# Substitutions in a nanobody against a bacterial NO VEIN domain protein

Our target was the bacterial Protein NO VEIN C-terminal domain-containing protein.

Target sequence: MRPDGGYVIEIKGVADNGATDAAYYNPRSIHVAKAQASREGSTIKLYIELRDVNYPGSHYVLSYDPKTDQLNGTYYQAVAKETYEIFFERMK

Starting nanobody, numbered sequentially along the chain: QLQLVESGGGLVQAGGSLRLSCTASGSADNMGWFRQGPGKEREFVAVINVDDGTTYYVDSVKGRFTISRDNAKNTLYLQMNSLKSEDTAVYYCAAEVIPDKGYKYWGKGTRVTVSS

Predicted starting complex, target first:
Amino acid sequence: MRPDGGYVIEIKGVADNGATDAAYYNPRSIHVAKAQASREGSTIKLYIELRDVNYPGSHYVLSYDPKTDQLNGTYYQAVAKETYEIFFERMK
Amino acid sequence: QLQLVESGGGLVQAGGSLRLSCTASGSADNMGWFRQGPGKEREFVAVINVDDGTTYYVDSVKGRFTISRDNAKNTLYLQMNSLKSEDTAVYYCAAEVIPDKGYKYWGKGTRVTVSS
């Protein structure tokens, strides 16, 4: 969950090629057009692209930090054409 | 320019109930409640989508708190049941107008104190 607004990523599964089954909520379900996990060195990366009403290609570029158990990175808000530094913390 | 005014805070015994209200002067995409406890950072509590009524709650309040909205009065509510001392905080009404940009419109807050 992004604690600044209660936005939720759900990772349901990751295929061998990194294709990711993800859902996104604010709080309604927002269509995930593409989700991709990858590894850059020792770092797990996650890309999530949103395409829905008011989400015309908005996307997350995230890295997993095992020390904090958080996803850190950026959100591109495609309507405003602005990029924000953000993080997600794990939910129970 | 969106204005938000909270009311309904007060002193209540643990196990008690309280209902907060927030009147809005305009429209938003999502409306929500945040809280800040003594010596703590402000935390997200609950949100409702203005159009379809979808809700979400943090786990610590799920099943005890209910967020709702009266469209005719443009008023947001937080029904708080089974209150605990850890619920003691200033509660803020907030509104999000640009999706996932974050909450840019805030009320002044209403204080809730839960006594043991």

All the structures and binding outcomes here came from computation, and none was measured.

## 1. Position 55

We began with serine in place of the binder's Thr55, which only grazed the target's Pro27. This mutant's predicted grip on the target was looser than before. Serine grazed the same proline, but binder Phe44 lost its contact with target Gly5, so threonine may have helped indirectly by supporting the fold. The starting nanobody remained our working design.

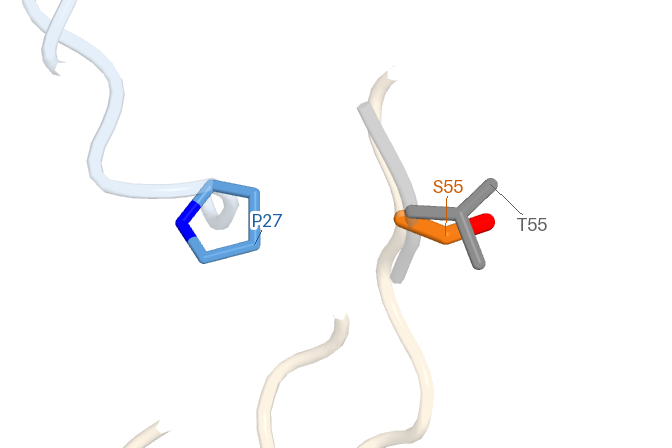
Serine (orange) in place of Thr55 (gray), beside the target's Pro27 (blue). Throughout, dashed lines are the polar contacts of just the one model drawn; the text goes by what most predictions agree on, which may be fewer bonds.

## 2. Positions 54, 56 and 101

Next came leucine in place of Thr54, tryptophan in place of Tyr56 and arginine in place of Lys101. On the target, threonine had touched Pro27 and Arg28, tyrosine had covered Met1, Val8 and Met91, and lysine had lain against Tyr84 while salt-bridging Glu82.

With these swapped in, the nanobody ended up a stronger predicted binder and became the working design. Leucine rested on the target's Arg28, tryptophan covered the same hydrophobic patch, and arginine added a hydrogen bond to Tyr84 while keeping lysine's contacts. No single substitution could be credited.

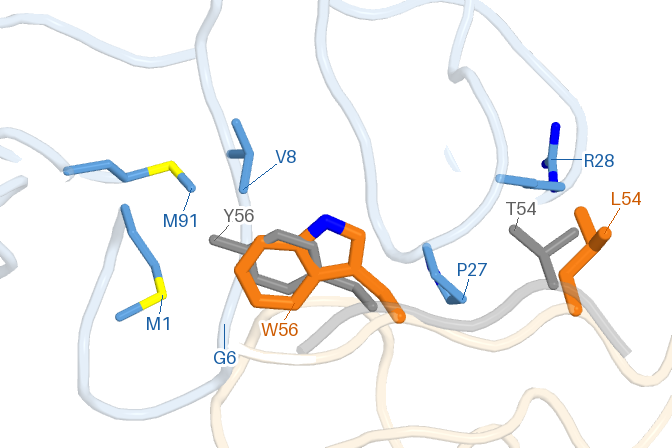
Tryptophan in place of Tyr56 and leucine in place of Thr54, with target Met1, Val8, Pro27, Arg28 and Met91.

## 3. Position 54

What about serine in place of Leu54, which leaned on the target's Arg28? When this was modeled, the complex was destabilized. Serine only brushed target Pro27 and Arg28. Although binder Asp52 gained a salt bridge to Arg28, the binder's Phe34, Phe44 and Trp56 lost contact with target Asp4, Gly5 and Met1, respectively. Serine was probably too small to replace leucine's packing.

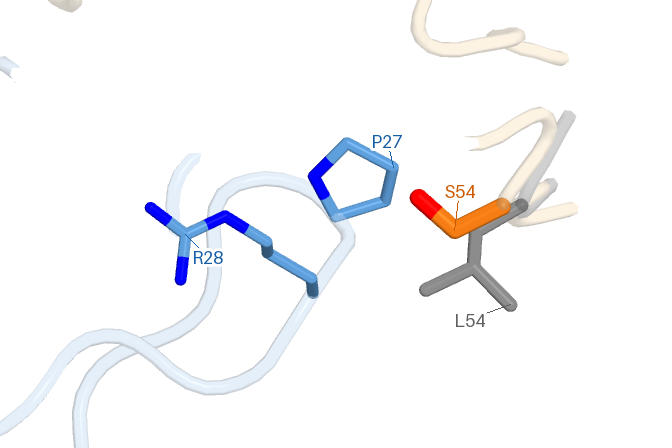
Serine in place of Leu54, near target Pro27 and Arg28.

## 4. Position 101

Here lysine returned in place of Arg101, the partner of target Glu82 and Tyr84. The predicted grip was about as tight as before, and arginine stayed. Lysine kept the salt bridge and packing without the hydrogen bond to Tyr84. That bond apparently mattered little, which pointed to position 54, 56 or both for the earlier gain.

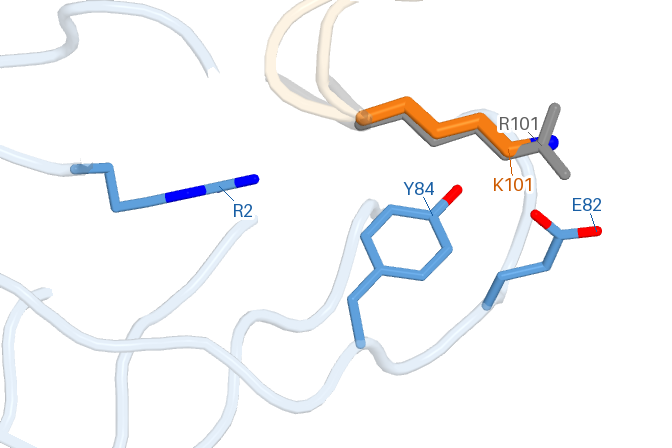
Lysine in place of Arg101, with target Arg2, Glu82 and Tyr84.

## 5. Position 103

This mutant had proline in place of Tyr103, whose side chain lay against the target's Gly5. The swap left a weaker binder in the prediction. Proline merely skimmed target Asp4, Gly5 and Tyr7, and binder Trp56 lost target Met1. A broad ring probably covered the exposed backbone at that glycine better, and proline may also have constrained the binder's loop.

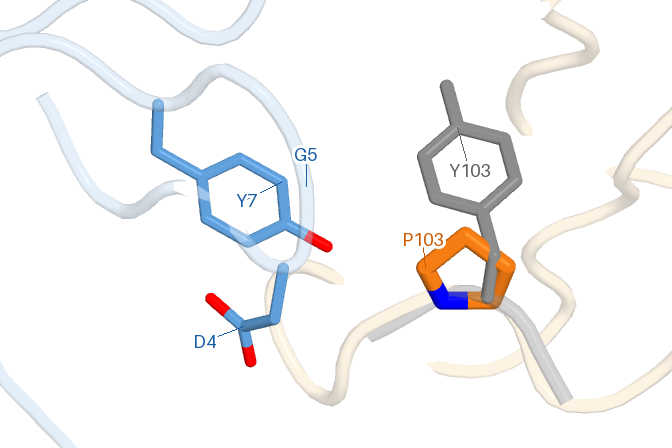
Proline in place of Tyr103, near target Asp4, Gly5 and Tyr7.

## 6. Position 96

The binder's Glu96 hydrogen-bonded to target Tyr7 and Asn26 and also pressed against that tyrosine. When glycine was modeled in its place, the complex was greatly destabilized. No reliable binding arrangement emerged, so we had no new contacts to examine. Removing the side chain presumably sacrificed both bonding and packing.

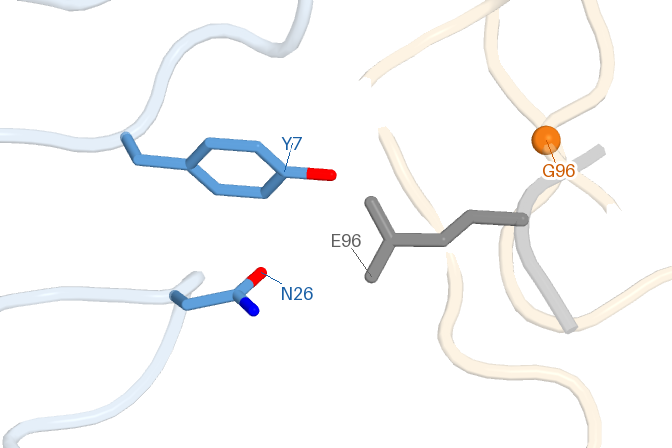
Glycine in place of Glu96, with target Tyr7 and Asn26.

## 7. Positions 49, 56 and 101

We then had aspartate in place of Asn49, and tyrosine in place of both Trp56 and Arg101. On the target, asparagine had touched Pro27, tryptophan the hydrophobic patch, and arginine Glu82 and Tyr84. The predicted grip was far looser.

Positions 49 and 56 kept their partners. Binder Tyr101 lay against target Gln77, Ala80 and Tyr84 and hydrogen-bonded to Glu82, but the salt bridge was gone. That loss, and a new charge beside a nonpolar proline, were both plausible costs.

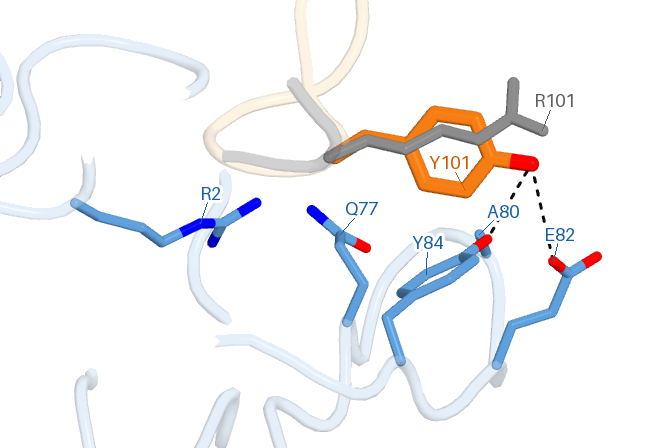
Tyrosine in place of Arg101, among target Gln77, Ala80, Glu82 and Tyr84.

## 8. Positions 98, 100 and 103

This mutant combined aspartate in place of Ile98 with asparagine in place of both Asp100 and Tyr103. Isoleucine had touched target Gln77, and tyrosine target Gly5. Asp100 had nestled among the target's Tyr7, Tyr24, Asn26, Tyr55 and Tyr75, hydrogen-bonding to Tyr24, Asn26 and Tyr55 and, through backbone, to Arg2.

With these swapped in, the nanobody was predicted to be a much weaker binder, and its placement was uncertain. An amide may have suited that pocket less than a carboxylate, though lost packing on either side could also have contributed.

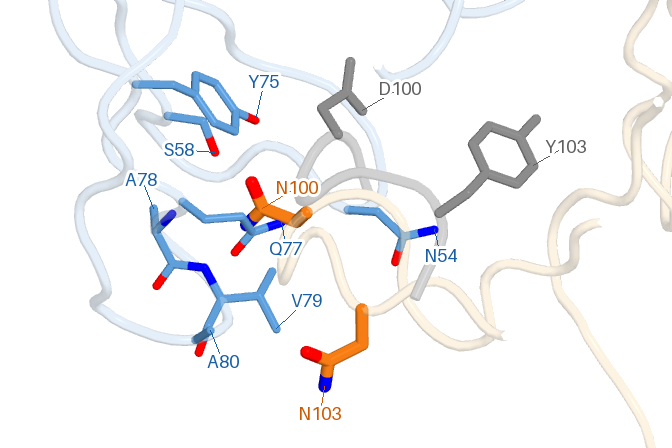
Asparagine in place of Asp100 and Tyr103, overlaid on the earlier design's pose, with target Asn54, Tyr75 and Gln77.

## 9. Positions 55, 102 and 103

Now came serine in place of Thr55, alanine in place of Gly102 and arginine in place of Tyr103. On the target, threonine had grazed Pro27, glycine had made a backbone hydrogen bond to Tyr7, and tyrosine had covered Gly5. When these were modeled, the complex was strongly destabilized.

Serine still grazed Pro27, but alanine lost the backbone bond and arginine found no lasting partner. Binder Trp56 and Asp100 also lost packing against target Met1 and Asn26, respectively. New contacts from binder Asp59 to target Lys92 and binder Ile98 to target Val79 suggested a shifted, poorer fit.

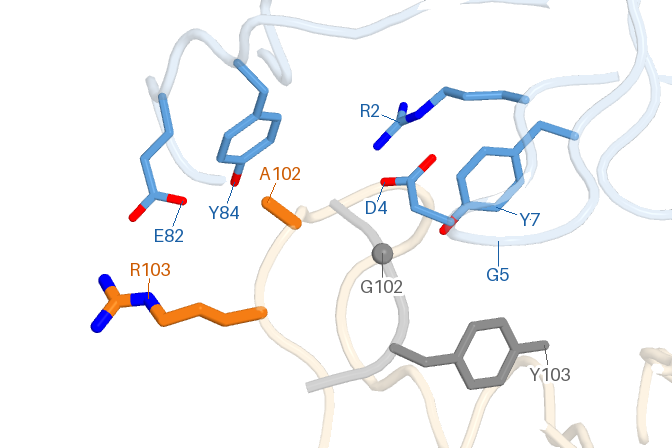
Alanine in place of Gly102 and arginine in place of Tyr103, near target Arg2, Asp4, Gly5 and Tyr7.

## 10. Positions 54, 56 and 101

Here we had threonine in place of Leu54, which touched target Arg28, and tyrosine in place of both Trp56, on the hydrophobic patch, and Arg101, beside target Glu82 and Tyr84. The computed grip was looser than the working design's.

Threonine touched target Pro27 and Arg28, while binder Tyr56 no longer reached Met1. Binder Tyr101 rested against target Gln77, Ala80 and Tyr84 without bonding to Glu82. These losses may have outweighed the added packing, including that of binder Ile98 against target Val79.

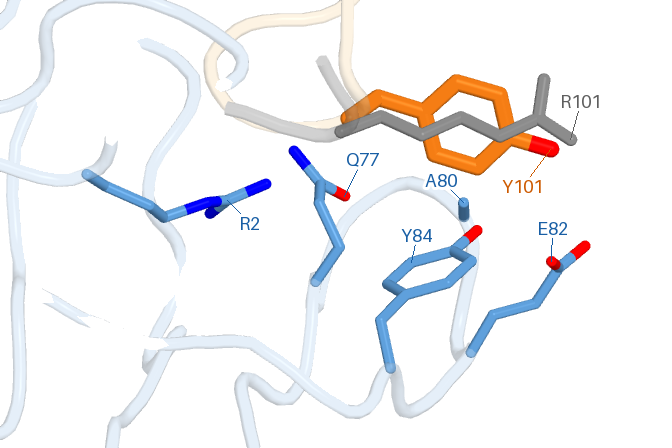
Tyrosine in place of Arg101, with target Gln77, Ala80, Glu82 and Tyr84.

## 11. Position 101

Next was tryptophan in place of Arg101, which paired with target Glu82 and lay along Tyr84. Swapping it in gave a far weaker predicted binder. The model could not settle on a dependable complex. Lost charge was probably only part of the reason, since the bulky, rigid indole may also have been hard to accommodate.

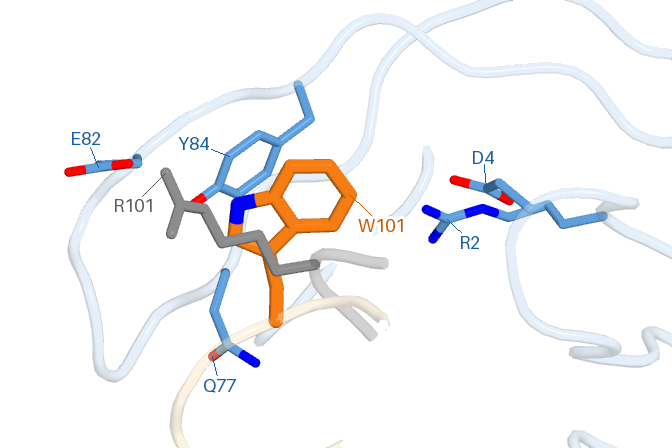
Tryptophan in place of Arg101, near target Gln77, Glu82 and Tyr84.

## 12. Position 101

And tyrosine alone in place of Arg101, facing the same target Glu82 and Tyr84? When that was modeled, the complex was destabilized. Tyrosine kept the packing against Tyr84 but offered Glu82 a hydrogen bond instead of a salt bridge. Since lysine had been tolerated, this site appeared to prefer a flexible, positive side chain.

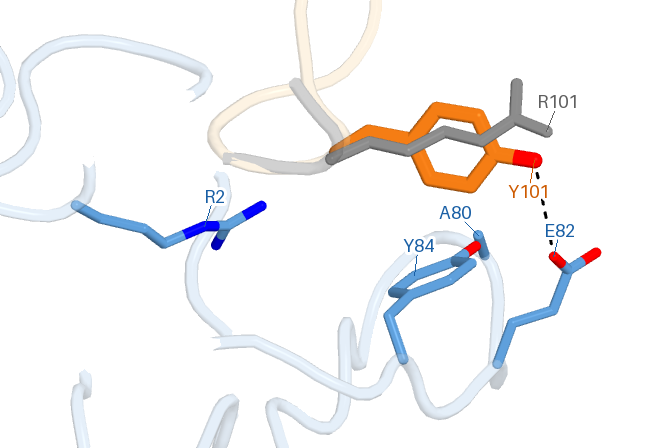
Tyrosine in place of Arg101, beside target Ala80, Glu82 and Tyr84.

## 13. Position 100

This mutant carried glutamine in place of Asp100, the residue hydrogen-bonded into the target's tyrosine-rich pocket. Its predicted grip was much looser, with no trustworthy bound structure. Glutamine is longer and neutral, so the pocket probably depended on aspartate's short reach, its charge or both.

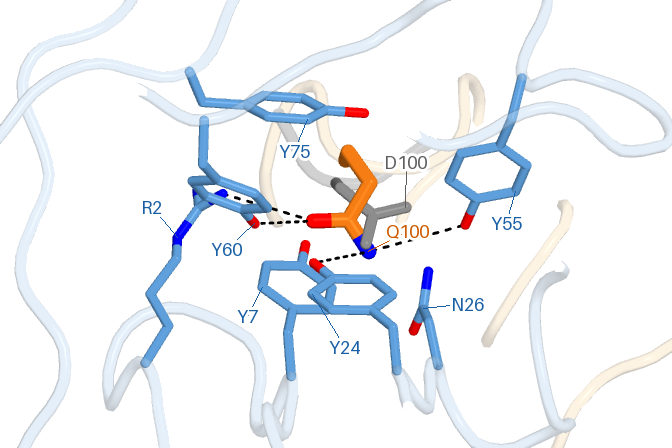
Glutamine in place of Asp100, among target Tyr7, Tyr24, Asn26, Tyr55 and Tyr75.

## 14. Position 30

Then came methionine in place of Asn30, which hydrogen-bonded to the target's Asn26. After this swap, the nanobody was expected to bind far more weakly, and its position on the target was unresolved. A longer, largely nonpolar side chain was presumably a poor substitute in a pairing between asparagines.

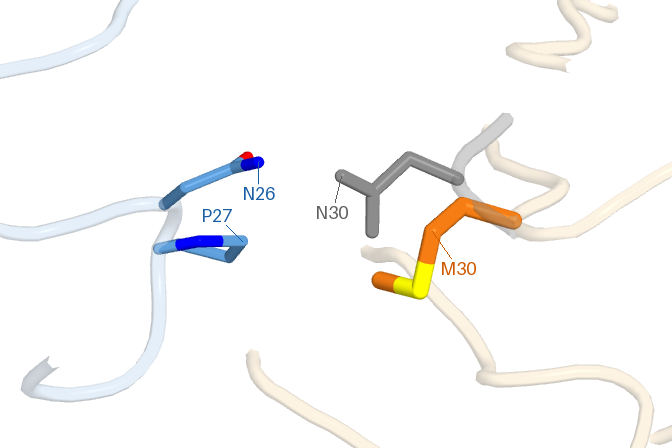
Methionine in place of Asn30, with target Asn26 and Pro27.

## 15. Positions 30, 52 and 102

We next had aspartate in place of both Asn30 and Gly102, which bonded to target Asn26 and Tyr7 respectively, and glutamate in place of Asp52, which skimmed target Arg28. When these were modeled, the complex was severely destabilized, leaving no credible contacts to read. Extra negative charge near the binder's own Glu96 and Asp100 might have been costly, as might any side chain at 102.

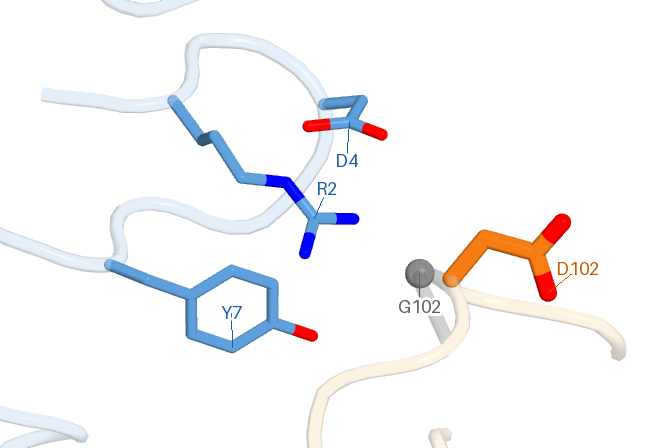
Aspartate in place of Gly102, near target Arg2, Asp4 and Tyr7.

## 16. Position 102

Here the only substitution was tyrosine in place of Gly102, whose backbone bonded to target Tyr7. The predicted grip was far looser than before. The new ring reached target Tyr84, but the backbone bond disappeared and binder Trp56 lost target Met1. Glycine's small size or backbone freedom probably allowed the close approach to Tyr7.

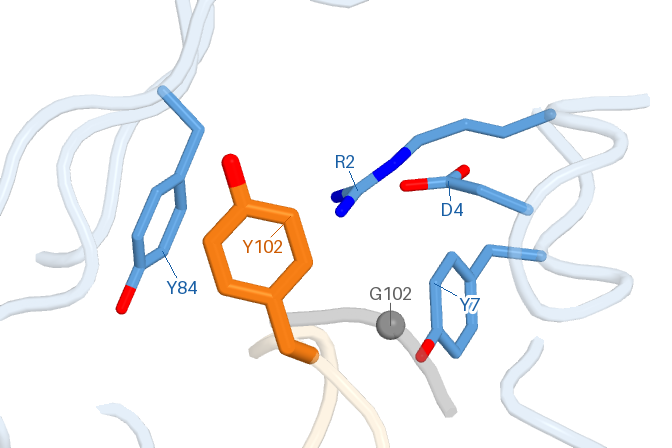
Tyrosine in place of Gly102, with target Tyr7 and Tyr84.

## 17. Positions 54, 56 and 101

This mutant put proline in place of Leu54, the neighbor of target Arg28, and tyrosine in place of both Trp56, on the hydrophobic patch, and Arg101, against target Glu82 and Tyr84. The swaps produced a much weaker predicted binder.

Proline touched target Pro27 and Arg28, binder Tyr56 missed Met1, and binder Tyr101 kept arginine's partners without the salt bridge. Only position 54 distinguished this from the milder mutant 10, so proline may have strained the backbone, though the contacts did not explain the difference.

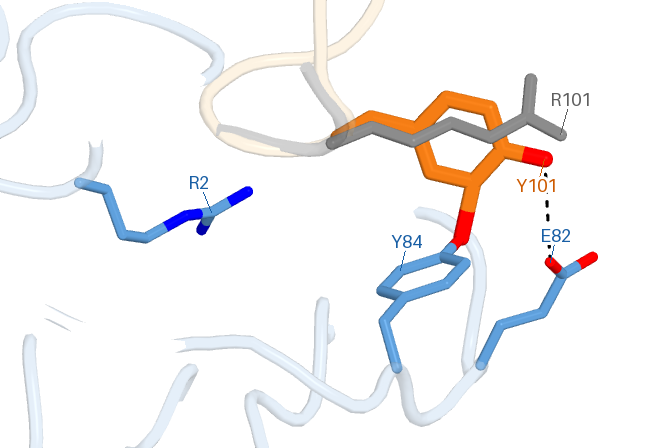
Tyrosine in place of Arg101, near target Arg2, Glu82 and Tyr84.

## 18. Positions 49, 101 and 103

Then we had aspartate in place of Asn49, lysine in place of Arg101 and phenylalanine in place of Tyr103. Their target partners had been Pro27, Glu82 with Tyr84, and Gly5, respectively. When this set was modeled, the complex was greatly destabilized and had no well-defined geometry. Lysine alone had been harmless, so suspicion fell on the aspartate, shared with mutant 7, or the missing tyrosine hydroxyl. Neither was tested separately.

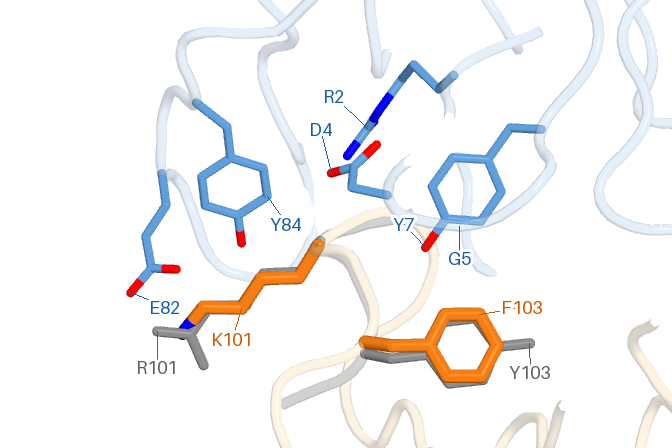
Lysine in place of Arg101 and phenylalanine in place of Tyr103, with target Gly5, Glu82 and Tyr84.

## 19. Position 29

What about phenylalanine in place of Asp29, which had no persistent contact with the target? This mutant's predicted grip was tighter than before, and it became the working design. The ring only brushed target Asn26, Asn54 and Tyr55, while binder Glu96 lost its hydrogen bond to Asn26. Those contacts did not explain the gain, although removing a charge or loosely covering the pocket's edge might have helped.

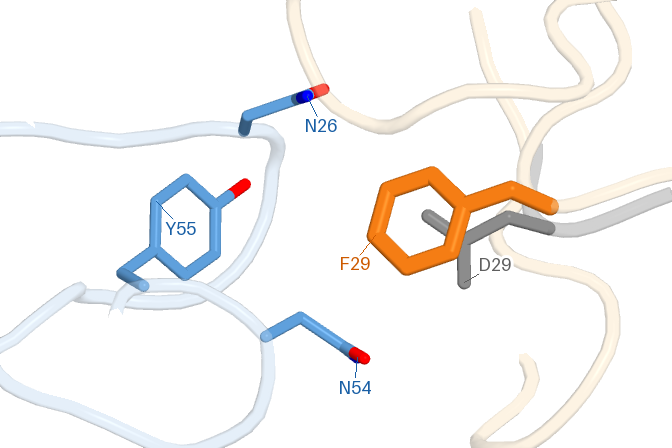
Phenylalanine in place of Asp29, near target Asn26, Asn54 and Tyr55.

## What the predictions favored

The best design carried phenylalanine in place of Asp29, leucine in place of Thr54, tryptophan in place of Tyr56 and arginine in place of Lys101. It was predicted to bind far better than the starting nanobody, with a confidently modeled interface.

Final sequence: QLQLVESGGGLVQAGGSLRLSCTASGSAFNMGWFRQGPGKEREFVAVINVDDGLTWYVDSVKGRFTISRDNAKNTLYLQMNSLKSEDTAVYYCAAEVIPDRGYKYWGKGTRVTVSS

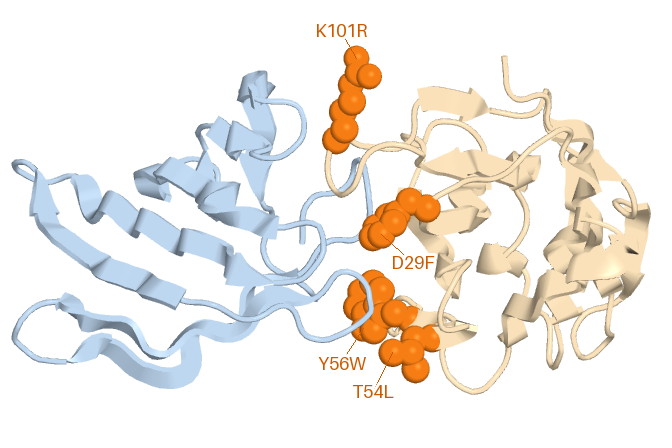
The whole final complex, with the target pale blue, the binder pale orange and the substituted side chains as orange spheres.

So what did this target want? The predictions favored a precise polar core on the binder: Asp100 in the tyrosine-rich pocket, Asn30 bonded to target Asn26, and Glu96 and Gly102 bonded to target Tyr7. Around it, the binder's Phe34, Phe44 and Tyr103 covered target Asp4 through Gly6, its Val47 and Asn49 met target Pro27, and its Ile98 and Pro99 met target Gln77.

They also favored phenylalanine at 29, and leucine at 54 together with tryptophan at 56, facing the target's Arg28 and hydrophobic patch. At 101, arginine or lysine did better than the aromatics tried, although the final model retained only the packing against target Tyr84, leaving the salt bridge's importance uncertain.

The predictions argued against replacing the core residues, adding a side chain at 102, or putting serine at 54 or 55 or proline at 103. Proline at 54 and aspartate at 49 also looked worth avoiding, though both appeared only alongside other substitutions.